Client: Which surface does this minibinder cover? Its target is a nucleotide-binding universal stress protein of the UspA family, from Gammaproteobacteria.

Target: MSDTPQKLLVAVDGSKGSGEAVSLACGLAKRLGVPVELVFVFQTASEALIGLPGGGISREDRKFFVPGAIEKLEEEASEAVFRAARKAVGDADVTIEEKTIFGLPADMLLNHADEVPGAMIVMGRRGHSNVTELFLGSVSQRVIHKAKCPVLLAP

Starting binder: EKKLKARAVLGQRDGKLFAYMILSSDDGTVRKAEVKFNVKINEDEEVPIKLSIDDDVYDATARIFEEDGKKKIRIRISGSDKEVEVELDN

Consultant: The binder's strands lie across the target's helical stretch around L73, the loops around I57 and F65, and a strand carrying F42 and Q43. The starting design is our first reference. All structures and binding changes here are a model's predictions, with nothing measured.

Client: What happens with binder edits V30F, D54H and Y58W? V30 touches target V81 and shares a backbone hydrogen bond with D13, D54 meets Q43, and Y58 meets V131.

Consultant: Together they are predicted to weaken binding greatly. The model finds no reliable placement, so crowding by the larger rings is only a guess.

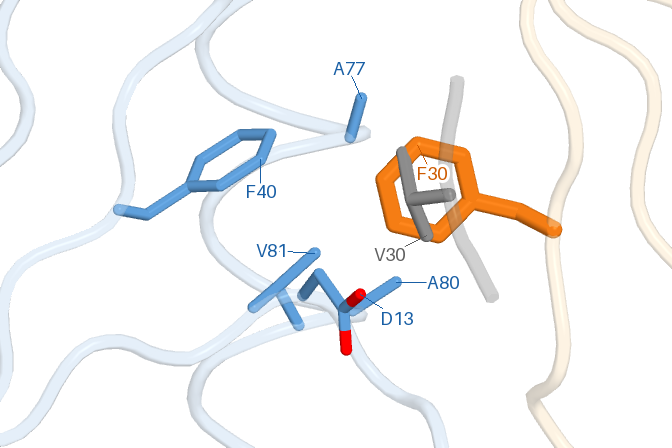
Binder edit V30F near target D13 and V81, with the old side chain gray, the new one orange and target residues blue. Here and below, any dashes link polar atoms that lie close in one sampled model; only those that persist from model to model count as bonds in the text.

Client: And L10Q with D54E? L10 grazes target F65, while D54 rests against Q43.

Consultant: This variant is far less likely to bind, by the model. Its position is uncertain, leaving no contacts to explain why.

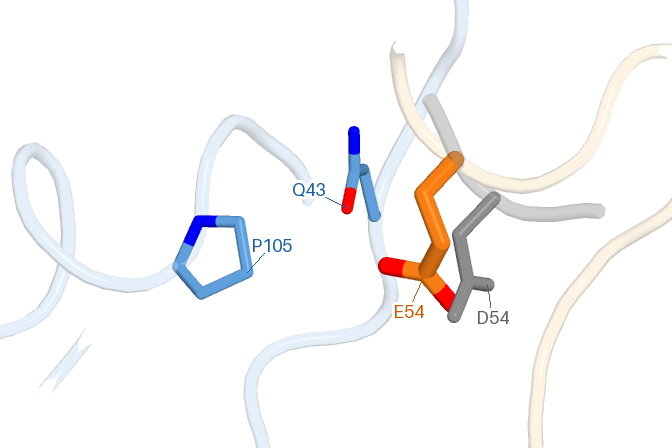
Binder edit D54E near target Q43 and P105.

Client: Take K36Y, D55H and I77S. K36 salt-bridges target D61 and hydrogen-bonds to G56's backbone; D55 bonds to S46 and touches L49; I77 brushes V131.

Consultant: The modelled interface deteriorates sharply. The binder moves, Y36 and H55 only skim the target, and S77 makes no lasting contact. Losing those polar links probably outweighs a new bridge from binder R13 to D61.

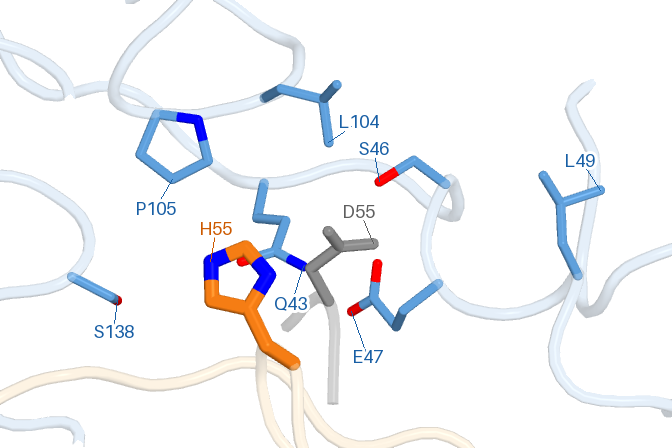
Binder edit D55H near target Q43, S46, L49 and P105.

Client: How about L10F, F18V and V30A? L10 skims target F65, F18 lies against D61, F64 and F65, and V30 adjoins D13 and V81.

Consultant: Expect a much weaker binder. No dependable complex emerges. Shrinking two interface side chains may leave gaps, but the three edits cannot be separated.

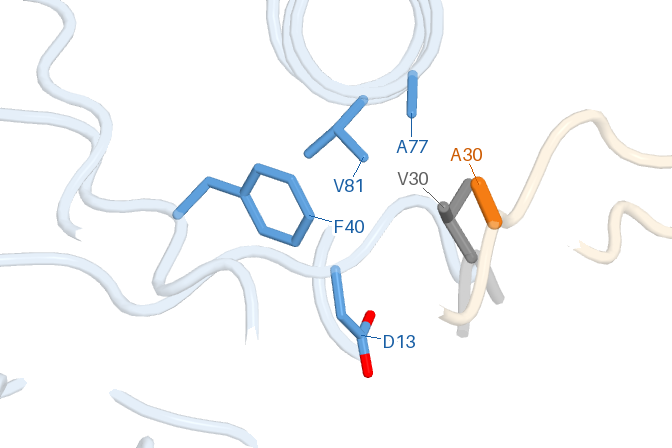
Binder edit V30A, overlaid on the reference's pose, near target D13 and V81.

Client: What of R7Y and K36E? R7 touches target L73 and salt-bridges E76; K36 links to G56 and D61.

Consultant: Predicted binding falls steeply. The placement is unresolved, but both edits remove positive partners for target acids, and E36 could repel D61.

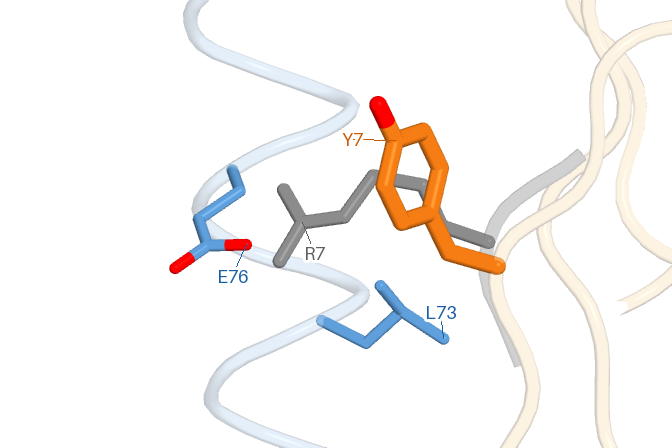
Binder edit R7Y, overlaid on the reference's pose, near target L73 and E76.

Client: Consider L4P, E34D and D55W. L4 grazes target V131, E34 touches G56 and bonds to I57's backbone, and D55 meets S46 and L49.

Consultant: By the model, binding becomes far less likely. D34 keeps the old contacts, P4 has no consistent partner, and W55 turns to L104 and P105. The lost S46 hydrogen bond may matter, as may proline's backbone constraint.

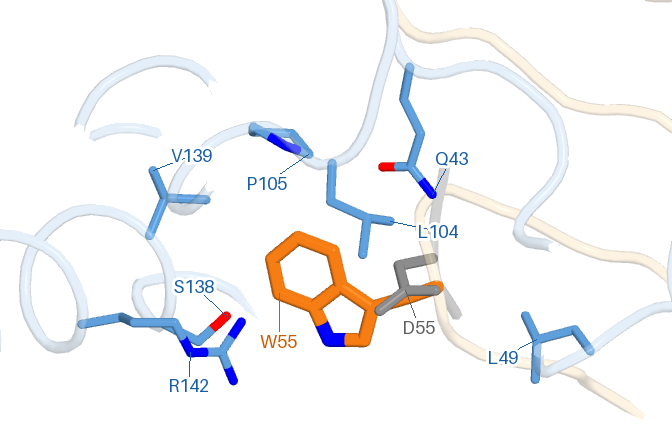
Binder edit D55W near target L49, L104 and P105.

Client: And R13L with D55R? R13 leans on target F64, and D55 on S46 and L49.

Consultant: The pair is expected to give a much weaker binder. With no trustworthy arrangement, I can only suspect that arginine is too long for position 55, or that R13 is missed.

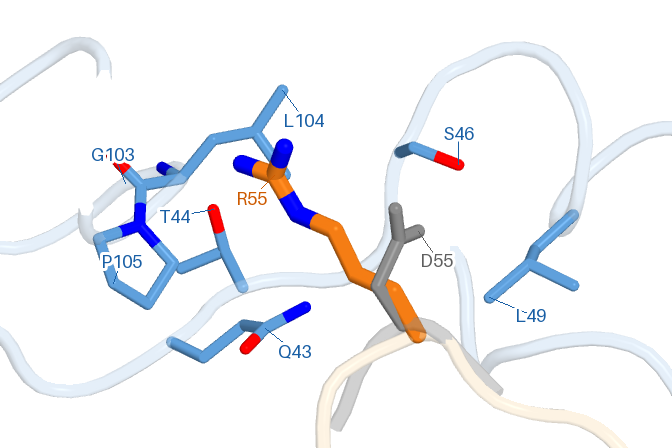
Binder edit D55R, overlaid on the reference's pose, near target S46 and L49.

Client: What about R7K and D27R? R7 meets target L73 and E76; D27 touches S15 and shares a backbone hydrogen bond with K16.

Consultant: They are predicted to weaken binding. K7 preserves both contacts, whereas R27 loses the old ones and brings positive charge near K16, making it the likelier cause.

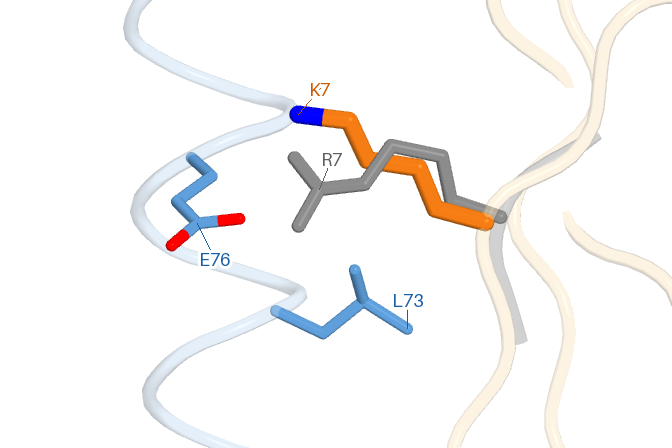
Binder edit R7K near target L73 and E76.

Client: How do V9A and F18L fare? V9 touches target F65, A69, I70 and L73; F18 touches D61, F64 and F65.

Consultant: The modelled interface improves, and this variant becomes the reference. A9 keeps F65 and A69, while L18 meets I57 and F65. Binder R13 gains a salt bridge to D61, and K36 reaches I57. Smaller hydrophobic side chains may let this region settle closer, though neither edit is isolated.

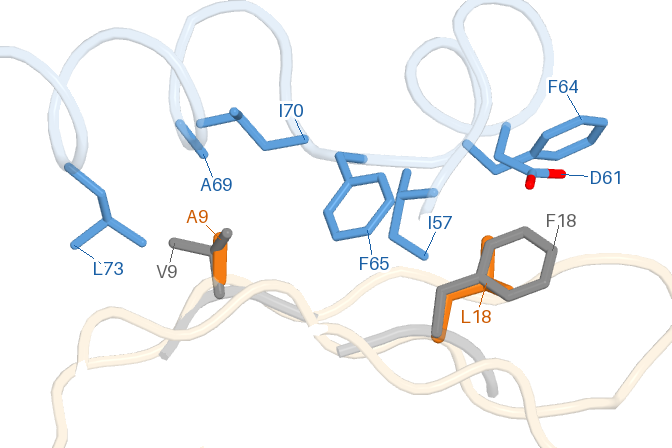
Binder edits V9A and F18L near target I57, D61, F65 and A69.

Client: Then T29A, K36R and D54Q? T29 brushes target D13, G14 and S15; K36 now touches I57 and bridges to D61; D54 rests on Q43.

Consultant: This variant is more likely to bind, by the model, and takes over as the reference. A29 still brushes that loop, R36 bonds to G56's backbone while keeping D61, and Q54 adds a hydrogen bond to Q43. Binder D55 also bonds to Q43, and R31 bridges to D13. The richer polar network plausibly explains the shared gain.

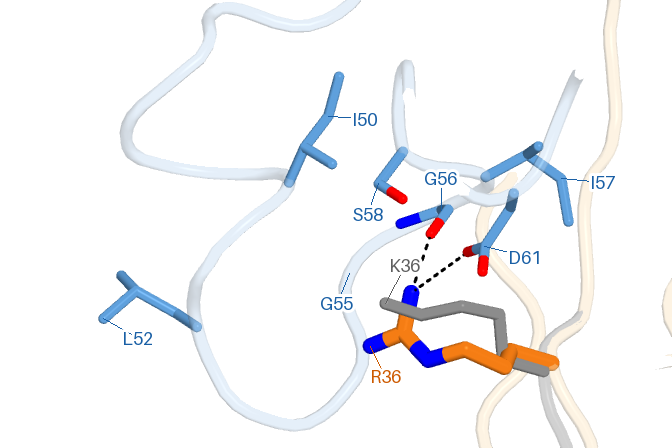
Binder edit K36R near target G56, I57 and D61.

Client: What do R31L and K50Q do? R31 has that bridge to target D13, and K50 lies against G54.

Consultant: They are predicted to weaken binding substantially. L31 meets F135 and Q50 meets L49, but the D13 bridge and both hydrogen bonds to Q43 disappear. The new contacts seem poor compensation.

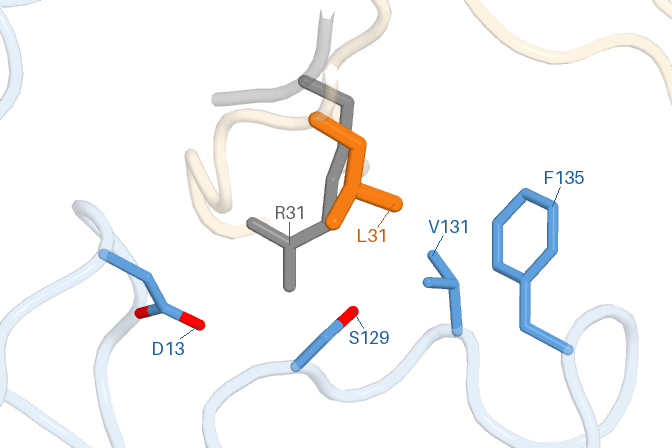
Binder edit R31L near target D13 and F135.

Client: And A8Q, K50Q and D56Q? A8 skims target L73, K50 touches G54, and D56 has no regular partner.

Consultant: The modelled interface deteriorates badly. The edited positions keep much the same contacts, yet the binder shifts and Q54 loses its hydrogen bond to Q43. That loss accompanies both K50Q variants, suggesting a role for the lysine without proving one.

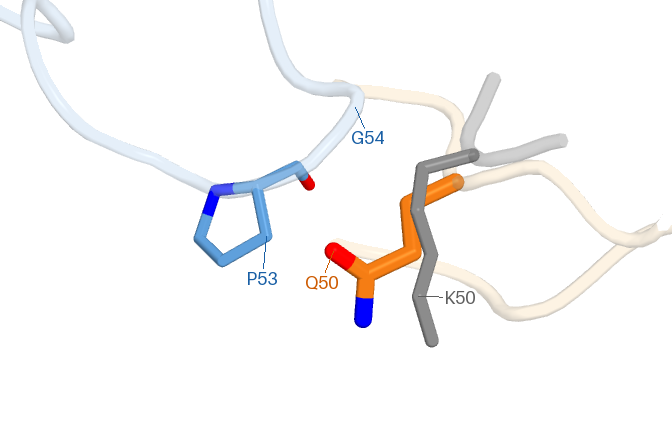
Binder edit K50Q near target P53 and G54.

Client: Take R7Q, L10Y and S80A. R7 engages target L73 and E76, L10 grazes F65, and S80 has no stable contact.

Consultant: A far weaker binder is expected. Q7 offers E76 only a hydrogen bond, Y10 brushes F65 and V66, and A80 stays free. The binder repositions, bringing its K32 near target R62 and breaking Q54's bond to Q43. Repulsion and the lost salt bridge probably contribute.

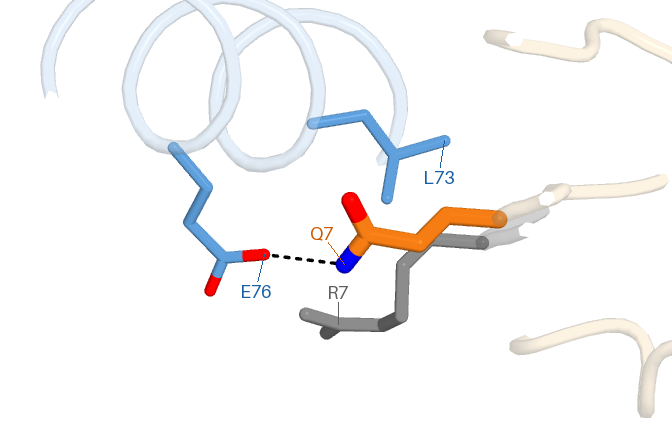
Binder edit R7Q near target L73 and E76.

Client: What about Y20R and G28D? Y20 contacts target F42, F65 and I70 and hydrogen-bonds to E74; G28 skims D13, G14 and S15.

Consultant: Binding is much less likely, by the model, which cannot place this variant with confidence. Arginine may fill the hydrophobic patch poorly, and D28 could repel D13.

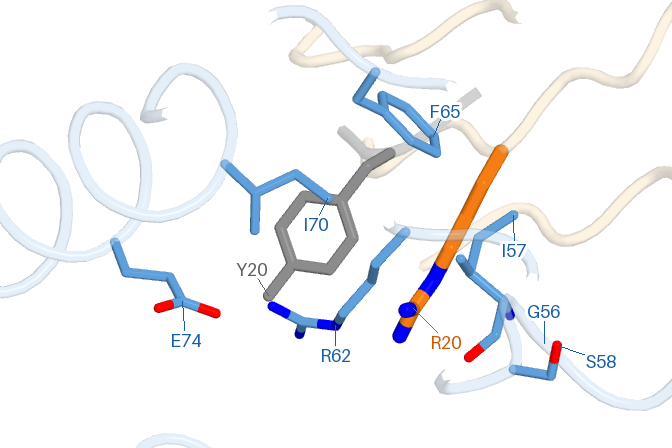
Binder edit Y20R, overlaid on the reference's pose, near target F65, I70 and E74.

Client: And A8G with D55N? A8 brushes target L73; D55 bonds to Q43 and touches L49.

Consultant: Predicted binding is essentially unchanged, so the reference stays. G8 still brushes L73, while N55 hydrogen-bonds to the backbone of T44 and S46. One compact polar side chain apparently substitutes for another.

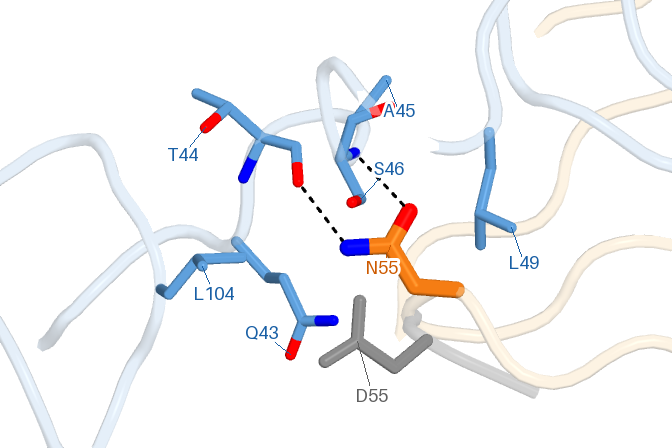
Binder edit D55N near target Q43, T44 and S46.

Client: Which design comes out best, and what does this target want?

Consultant: The best carries V9A, F18L, T29A, K36R and D54Q. It is expected to be a much stronger binder than the start, with a confidently modelled interface.

Final binder: EKKLKARAALGQRDGKLLAYMILSSDDGAVRKAEVRFNVKINEDEEVPIKLSIQDDVYDATARIFEEDGKKKIRIRISGSDKEVEVELDN

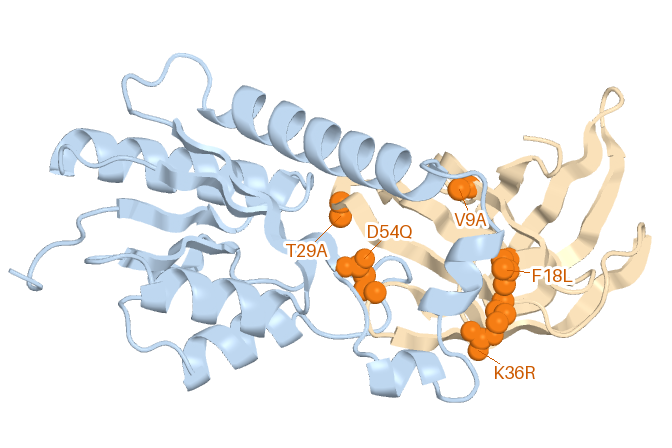
The whole final complex, with the target pale blue, the binder pale orange and side chains differing from the start as orange spheres.

Consultant: The predictions favor a hydrophobic center: binder A9 and L18 against target F65, Y20 against F42, F65 and I70 with its hydrogen bond to E74, and I22 against F42, L73 and A77. Around it, they favor positive side chains facing target acids: R7 at E76, R13 and R36 at D61, and R31 at D13. Glutamine suits binder position 54 beside Q43, and compact, polar aspartate or asparagine suits 55. Binder Q12, D27, V30 and E34 add hydrogen bonds to the target's backbone.

Since edits come in groups, the cautions are tentative. The predictions favor keeping Y20, V30, K50 and the salt bridges, while avoiding bulk at 55, positive charge at 27 near target K16, and negative charge at 36 near D61.